# Nanobody design against a bacterial OmpA family protein

Target, an OmpA family protein or one domain of it: MELGLAGAKLTSSEIYTQLKASGHVSIYGIYFDFDKADIKPESEPTLREIAKFLKENPHIKLYVVGHTDNVGKLEYNMELSRRRAEAVVRELTEKYGISKDRLRAFGVGPLAPVSSNSTEEGRAKNRRVELVEQ

Starting nanobody (VHH), the binder: QVKLEESGGGLVQAGGSLRLSCAASGRTFDILAVGWFRQTPGKERELVAAIIFEINITHYADSVKGRFTISRDNAKSTVYLQMNSLKPEDTAVYYCAAYVYDSPTFYWGPGTQVTVSS

Computed backbone of the complex, before any changes:
Amino acid sequence: MELGLAGAKLTSSEIYTQLKASGHVSIYGIYFDFDKADIKPESEPTLREIAKFLKENPHIKLYVVGHTDNVGKLEYNMELSRRRAEAVVRELTEKYGISKDRLRAFGVGPLAPVSSNSTEEGRAKNRRVELVEQ
Amino acid sequence: QVKLEESGGGLVQAGGSLRLSCAASGRTFDILAVGWFRQTPGKERELVAAIIFEINITHYADSVKGRFTISRDNAKSTVYLQMNSLKPEDTAVYYCAAYVYDSPTFYWGPGTQVTVSS
Repeated sequence: MELGLAGAKLTSSEIYTQLKASGHVSIYGIYFDFDKADIKPESEPTLREIAKFLKENPHIKLYVVGHTDNVGKLEYNMELSRRRAEAVVRELTEKYGISKDRLRAFGVGPLAPVSSNSTEEGRAKNRRVELVEQ
Repeated sequence: QVKLEESGGGLVQAGGSLRLSCAASGRTFDILAVGWFRQTPGKERELVAAIIFEINITHYADSVKGRFTISRDNAKSTVYLQMNSLKPEDTAVYYCAAYVYDSPTFYWGPGTQVTVSS
């Protein structure tokens, strides 16, 4: 895995722009260890920007949607993605003070890829958390 | 428990169309998502299209995008796959699968054969 500038470019303004343009935005700066749903500390800058966006836009409600690539069992990936989305919601509500009624977690596993699962580059793009305007 | 049954498969010439139906019965209120998968002998099932009910997201595999449309009729508890501009490489057994929250498994239909002749 190539080490890069995790979460360096995602801002609350970019989240707003993409949500207004398409109703959803893919988030790549939230990190988990393999096979785990615990949020790694490197995710904090991205979580702060999401929280900032939500505070600046108090009427917006989101689905937080977990996604996987297609590696592994389908049922397992559905559950893993759900637990990861739930962890994100819990972090935003408990650490960042976002009201619980503004966020709802979903896990969709590999059912909605944004890139081909036939390459590692595509699989990496599919491993994401997505914000979807309710 | 949810039971699924596919229908609408058959033999069709290349360039033709078929509409597959996935009729759900049982505890259908708990279904969160339905996917259409296809499988040829000796290969793993591949996702063709999916619809996620609550958030109303649809997805299509690149190989079928622009040709296939997934849709839902809540009144009939049925999900459809409209397949247009069919190609011989679309020949497969097509399965629908429904994901039920809290029973974290998919319920699968028995499959329907689609054969596209050149």

The site combined a target helix (Leu74, Glu75, Met78, Glu79, Arg82), a strand surface (including Tyr63, Val65, His67, Arg104 and Phe106) and a loop from Val108 to Pro113. The binder's CDR3 and its framework residues Phe37 and Trp108 met the helix, CDR2 covered the strands and loop, and framework Leu47 touched target Leu111.

All structures and binding outcomes here were predicted by computation, and none was measured. Numbering is sequential along each chain. Edits were always to the binder, and each variant was built from and compared with the best design so far.

## 1. Positions 104 and 105

Alanine in place of Pro104 and lysine in place of Thr105 were computed to be favorable, and both were kept. Lys105 rested against target Glu75, which threonine had only grazed, and the backbone of binder Phe106 gained a hydrogen bond to that glutamate. A positive side chain plausibly suited this acidic patch, though removing proline may also have let CDR3 settle.

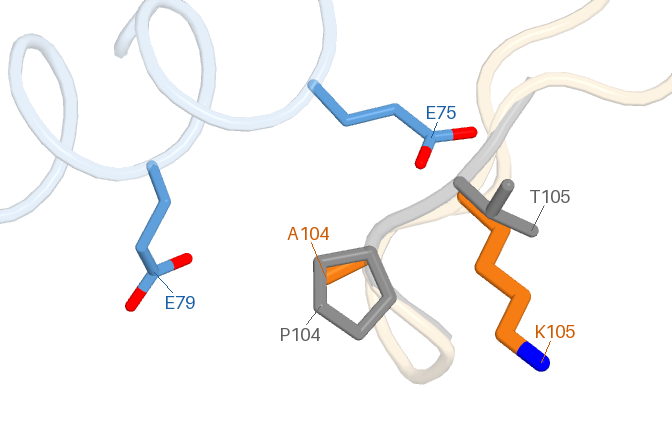
Ala104 and Lys105 near target Glu75 and Glu79, with old side chains in gray, new ones in orange and target residues in blue. Only one of the repeated predictions is pictured each time, with dashes for its possible hydrogen bonds; the discussion ignores those that don't recur across predictions.

## 2. Positions 55 and 105

With valine in place of Ile55 and phenylalanine in place of Lys105, computed binding went down. The shorter Val55 still touched target Tyr63 and Phe106 but no longer reached Val65. Phe105 only brushed target Glu75, so either loss could have mattered.

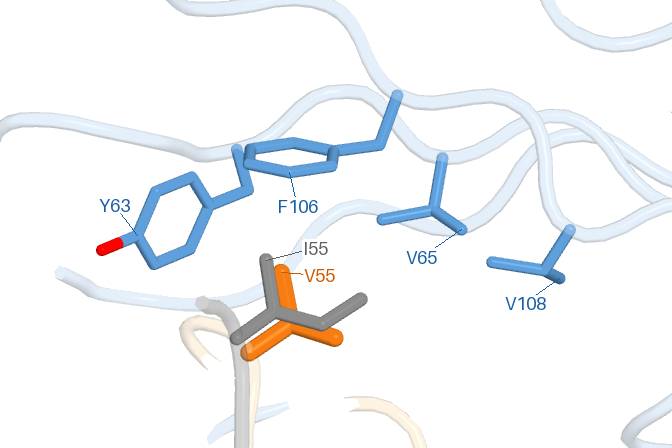
Valine at position 55, with target Tyr63, Val65 and Phe106.

## 3. Positions 55, 99 and 101

Asparagine in place of Ile55, aspartate in place of Tyr99 and tryptophan in place of Tyr101 ranked far worse. The variant could not be placed reliably on the target. The original residues had met the target's strands, Met78 and Arg82, respectively, and small polar side chains at 55 and 99 probably suited their hydrophobic partners poorly.

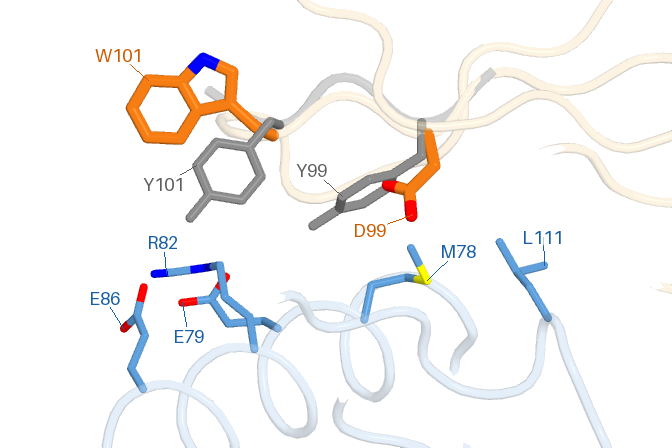
Asp99 and Trp101 laid onto the earlier design's pose, near target Met78, Glu79 and Arg82.

## 4. Positions 52 and 54

Valine in place of Ile52 and methionine in place of Glu54 were predicted to diminish binding sharply. Val52 still touched target Val108. Met54 lay against target Arg104 and Phe106 but, being uncharged, could not keep the salt bridge to Arg104, which seemed the likelier cost.

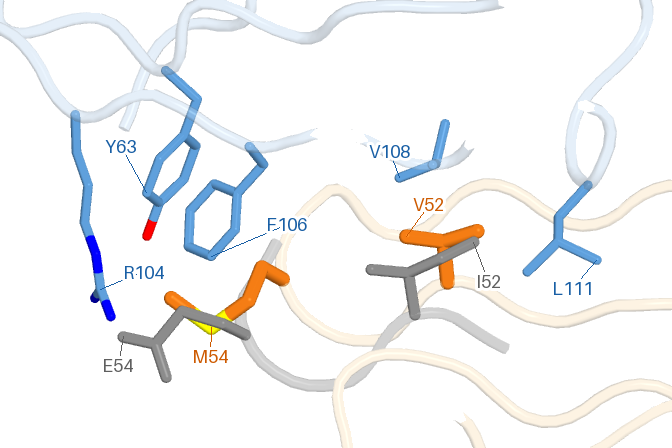
Val52 and Met54, with target Arg104, Phe106 and Val108.

## 5. Positions 55 and 106

Arginine in place of Ile55 and alanine in place of Phe106 were predicted to be severely damaging. No dependable binding geometry emerged. Binder Phe106 had spanned target Leu74, Glu75, Met78 and Leu111, a surface too broad for alanine to cover, while arginine brought charge to a largely hydrophobic patch.

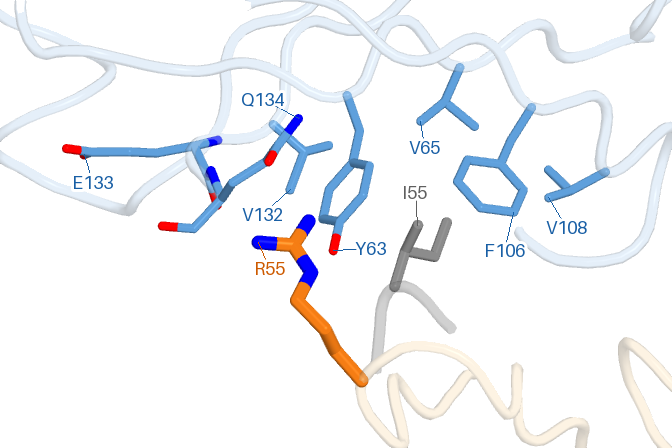
Arg55 laid onto the earlier design's pose, near target Tyr63, Val65 and Phe106.

## 6. Positions 99 and 101

The variant with lysine in place of Tyr99 and serine in place of Tyr101 ranked much worse. Lys99 still touched target Met78, but without an aromatic face, and Ser101 lost hold of target Arg82. A new hydrogen bond from binder Glu54 to target Tyr63 evidently did not compensate.

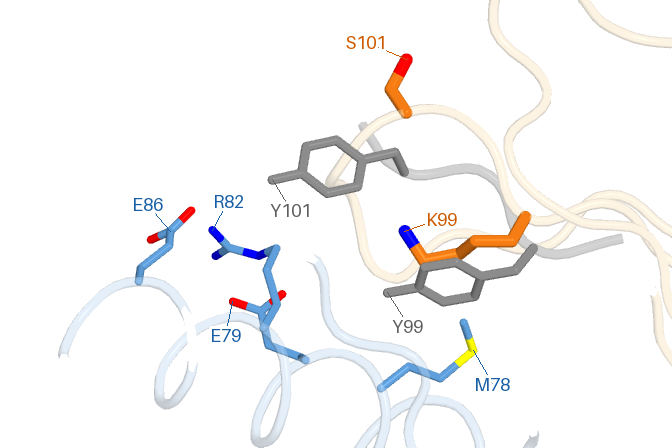
Lys99 and Ser101, with target Met78 and Arg82.

## 7. Positions 52 and 101

Phenylalanine in place of Ile52 and tryptophan in place of Tyr101 were computed to be unfavorable. Phe52 reached target Leu111 as well as Val108, but Trp101 gave up the contact with target Arg82. That loss, or a poor fit of either larger side chain, may have outweighed the gain.

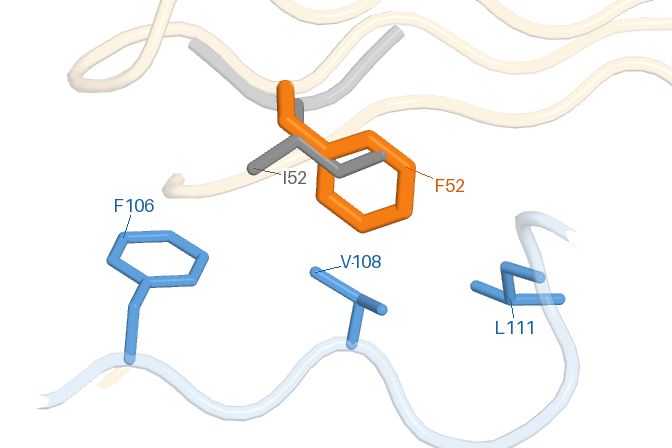
Phenylalanine at position 52, with target Val108 and Leu111.

## 8. Positions 55 and 106

Leucine in place of Ile55 and methionine in place of Phe106 lowered computed binding. Leu55 kept isoleucine's partners. Met106 retained target Leu74 and Glu75 but missed Met78 and Leu111, and binder His59 also slipped off Leu111. Despite new hydrogen bonds elsewhere, a flexible chain seemed a poor substitute for the ring.

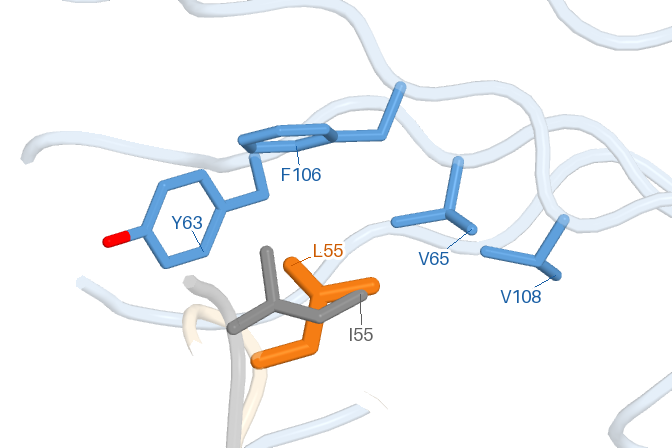
Leucine at position 55, with target Tyr63, Val65 and Phe106.

## 9. Positions 32, 99 and 104

Isoleucine in place of Leu32, glutamate in place of Tyr99 and glycine in place of Ala104 were computed to be highly unfavorable. Ile32 still met target Phe106 and Glu99 still met Met78, but the new negative charge may have been repelled by nearby target Glu79. Gly104 had little contact, and binder Ile55 shifted from target Val65 and Phe106 to Val132.

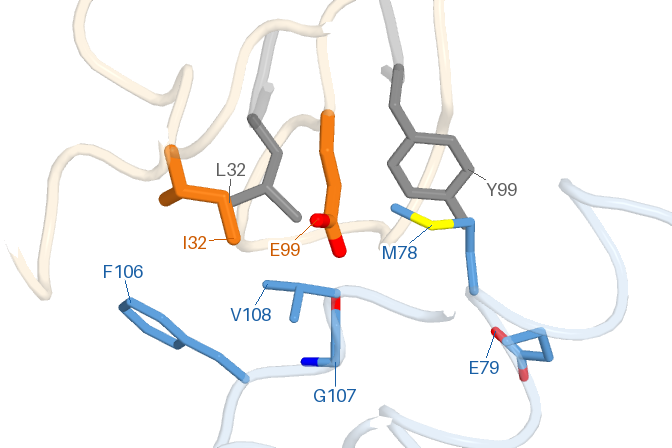
Ile32 and Glu99, with target Met78, Glu79 and Phe106.

## 10. Positions 57 and 58

Methionine in place of Ile57 and isoleucine in place of Thr58 were predicted to boost binding, and both were carried forward. Ile57 had only skimmed target Ala112 and Glu130, whereas Met57 nestled against His67 and Ala112. Position 58 had no lasting target contact before or after, so methionine's longer reach was the more visible explanation, although it was not tested alone.

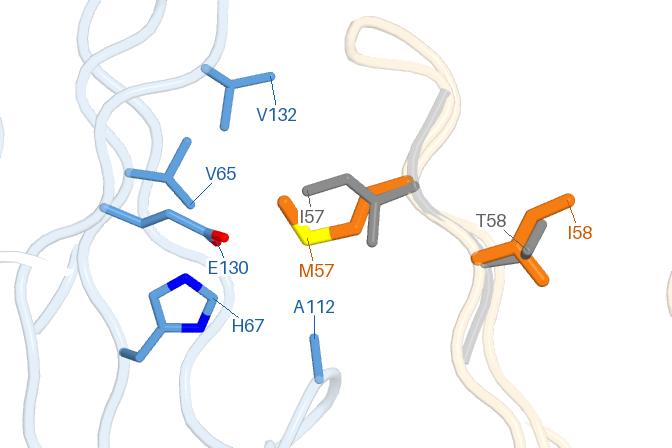
Met57 and Ile58, with target His67, Ala112 and Glu130.

## 11. Positions 52 and 57

Computed binding fell steeply with leucine in place of Ile52 and tyrosine in place of Met57. Leu52 stayed on target Val108, while Tyr57 traded His67 for a hydrogen bond to target Glu130. Binder His59 lost target Ala112 and its hydrogen bond to the Pro113 backbone, and binder Ala50 left Leu111. The edits may have pushed CDR2 off the target loop.

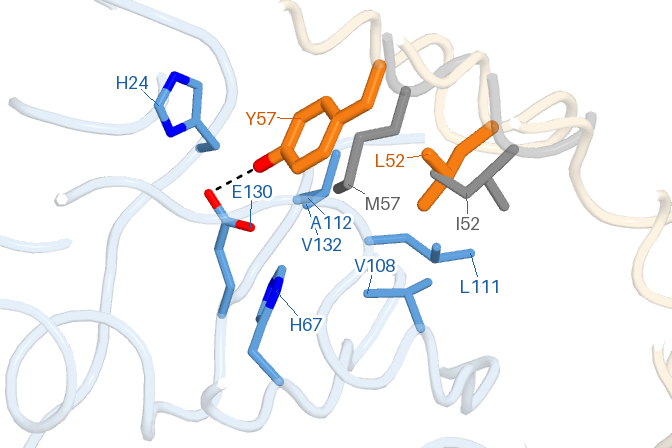
Leu52 and Tyr57, with target His67, Val108, Ala112 and Glu130.

## 12. Positions 52, 55 and 106

Valine in place of Ile52, arginine in place of Ile55 and valine in place of Phe106 ranked far worse. The variant's position on the target was uncertain. As in variant 5, a charge at 55 came with the loss of the binder's ring at 106, so their effects could not be separated.

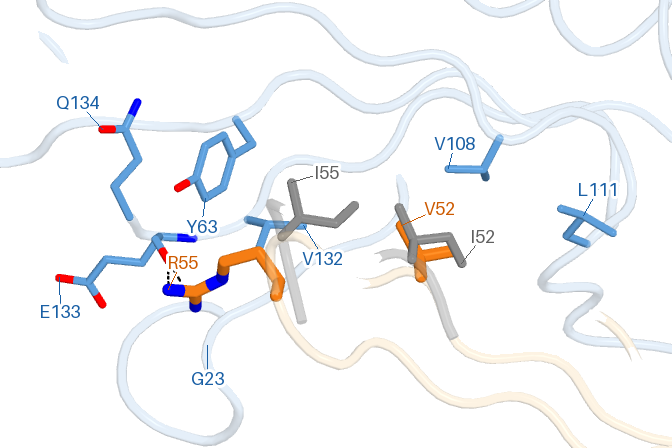
Val52 and Arg55, with target Tyr63, Val108 and Val132.

## 13. Positions 55 and 102

Proline in place of Ile55 and serine in place of Asp102 were predicted to be tolerated, ranking about the same, and were not adopted. The nonpolar proline ring preserved the contacts with target Tyr63, Val65 and Phe106, and position 102 stayed clear of the target. Binder Met57 and His59 lost some contacts, perhaps offset by a hydrogen bond from Glu54 to target Tyr63.

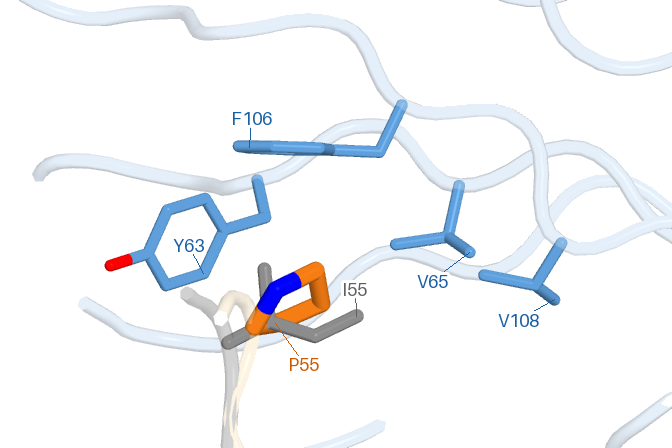
Proline at position 55, with target Tyr63, Val65 and Phe106.

## 14. Positions 99 and 106

Phenylalanine in place of Tyr99 and arginine in place of Phe106 were predicted to diminish binding greatly. Arg106 formed a salt bridge with target Glu75 but abandoned Leu74, Met78 and Leu111. Phe99 spread onto those residues, yet binder Phe37 and Trp108 lost Leu74. The charge pair apparently could not make up for the disrupted hydrophobic cluster.

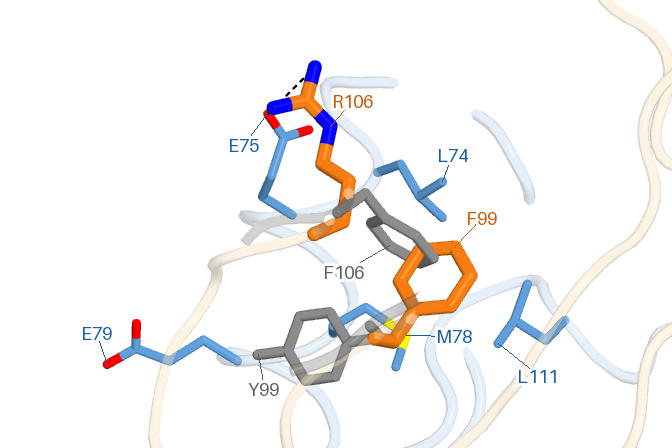
Phe99 and Arg106, with target Leu74, Glu75, Met78 and Leu111.

## 15. Positions 50, 54 and 99

Isoleucine in place of Ala50, valine in place of Glu54 and phenylalanine in place of Tyr99 were computed to be very unfavorable. Ile50 and Phe99 kept their target partners, Leu111 and Met78. Val54 touched target Tyr63 and Phe106 but lost the Arg104 salt bridge, and binder Ile55, Met57 and His59 also shed contacts. Together with variant 4, this suggested that the charge at 54 helped anchor CDR2.

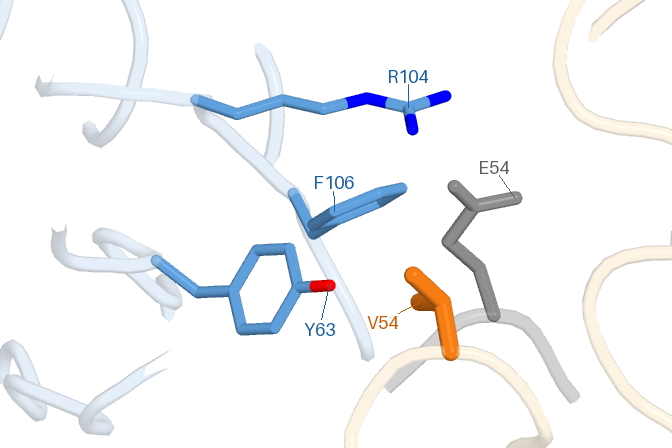
Valine at position 54, with target Tyr63, Arg104 and Phe106.

## 16. Positions 59 and 99

With valine in place of His59 and methionine in place of Tyr99, computed binding dropped heavily. The prediction did not settle on a credible complex. His59 had lain along target Leu111, Ala112 and Pro113 and hydrogen bonded to the Pro113 backbone, which a valine side chain cannot do. The ring facing target Met78 was removed as well.

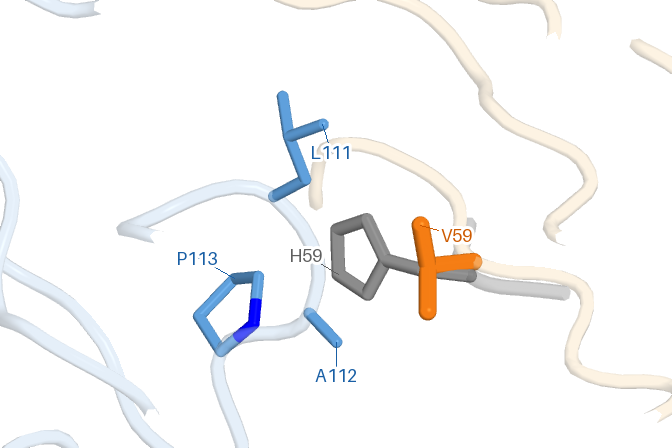
Valine at position 59, with target Leu111, Ala112 and Pro113.

## 17. Positions 33 and 101

Glycine in place of Ala33 and tryptophan in place of Tyr101 were predicted to be strongly damaging. Trp101 kept the contact with target Arg82, while position 33 lost its faint touch on target Leu111 and binder Ala50 also left that residue. These small changes hardly explained so large a drop, though glycine may have loosened the binder locally.

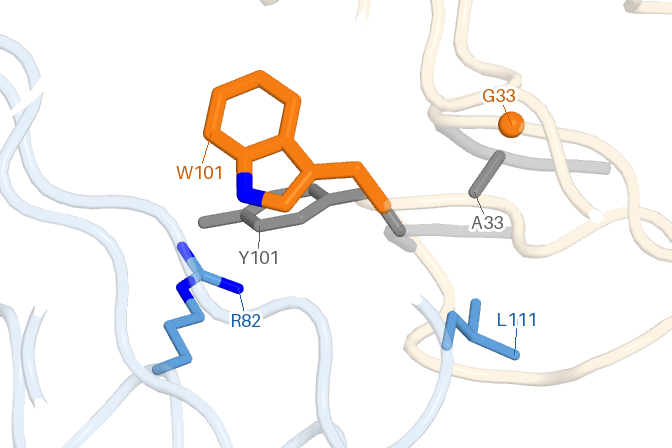
Gly33 and Trp101, with target Arg82 and Leu111.

## 18. Positions 32, 101 and 102

Tyrosine in place of Leu32, glutamine in place of Tyr101 and serine in place of Asp102 were predicted to be advantageous, and all were kept. Tyr32 held leucine's contact with target Phe106, reached Met78 and hydrogen bonded to the Gly107 backbone. Gln101 stayed against target Arg82, and Ser102 remained off the interface. Binder Ile55 lost target Val65, and Met57 lost His67. Tyrosine's bridge from helix to strand was a plausible source of the gain, though no variant isolated it.

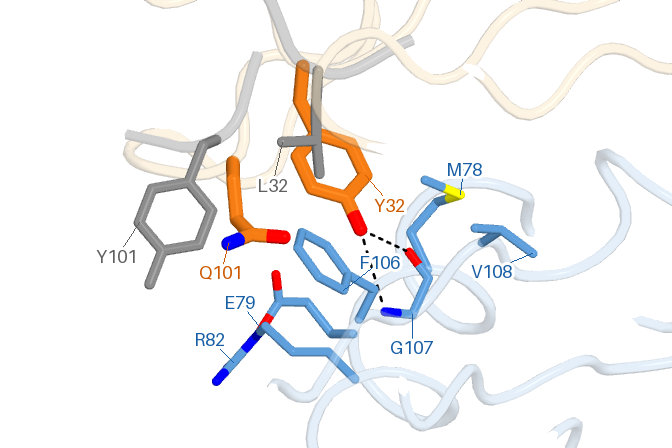
Tyr32 and Gln101, with target Met78, Arg82, Phe106 and Gly107.

## The final design

Variant 18 was the best overall: QVKLEESGGGLVQAGGSLRLSCAASGRTFDIYAVGWFRQTPGKERELVAAIIFEINMIHYADSVKGRFTISRDNAKSTVYLQMNSLKPEDTAVYYCAAYVQSSAKFYWGPGTQVTVSS

It combined the edits of variants 1, 10 and 18 and ranked far better than the start, with a confidently predicted interface. In that complex, binder Met57 rested on target Val65, while Ala104 touched target Glu79 and Tyr99 hydrogen bonded to it.

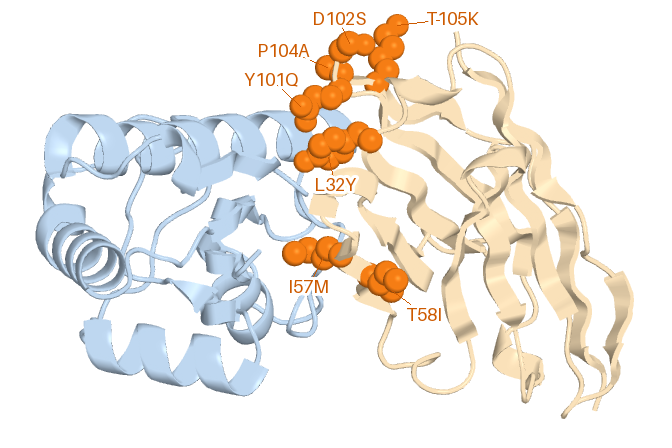
The final complex, with the target in pale blue, the binder in pale orange and side chains that differ from the start as orange spheres.

## What this target wants from a binder

The predictions favored hydrophobic cover over target Leu74, Met78 and Leu111, supplied by binder Phe106 and Tyr99 with framework Phe37, Leu47 and Trp108. Along the strands and loop, they favored tyrosine at binder position 32, isoleucine at 52, glutamate at 54 to pair with target Arg104, a nonpolar residue such as isoleucine or proline at 55, methionine at 57 and histidine at 59. Near the helix, the preferred design had glutamine at 101 against target Arg82, and alanine and lysine at 104 and 105 beside the target's glutamates.

Variants ranked worse when they replaced binder Phe106 or Tyr99, removed the charge at 54, or put asparagine or arginine at 55 or tryptophan at 101. New hydrogen bonds or salt bridges did not rescue variants that disturbed the contacts around target Leu111. Because every variant combined edits, these preferences are inferences about individual positions.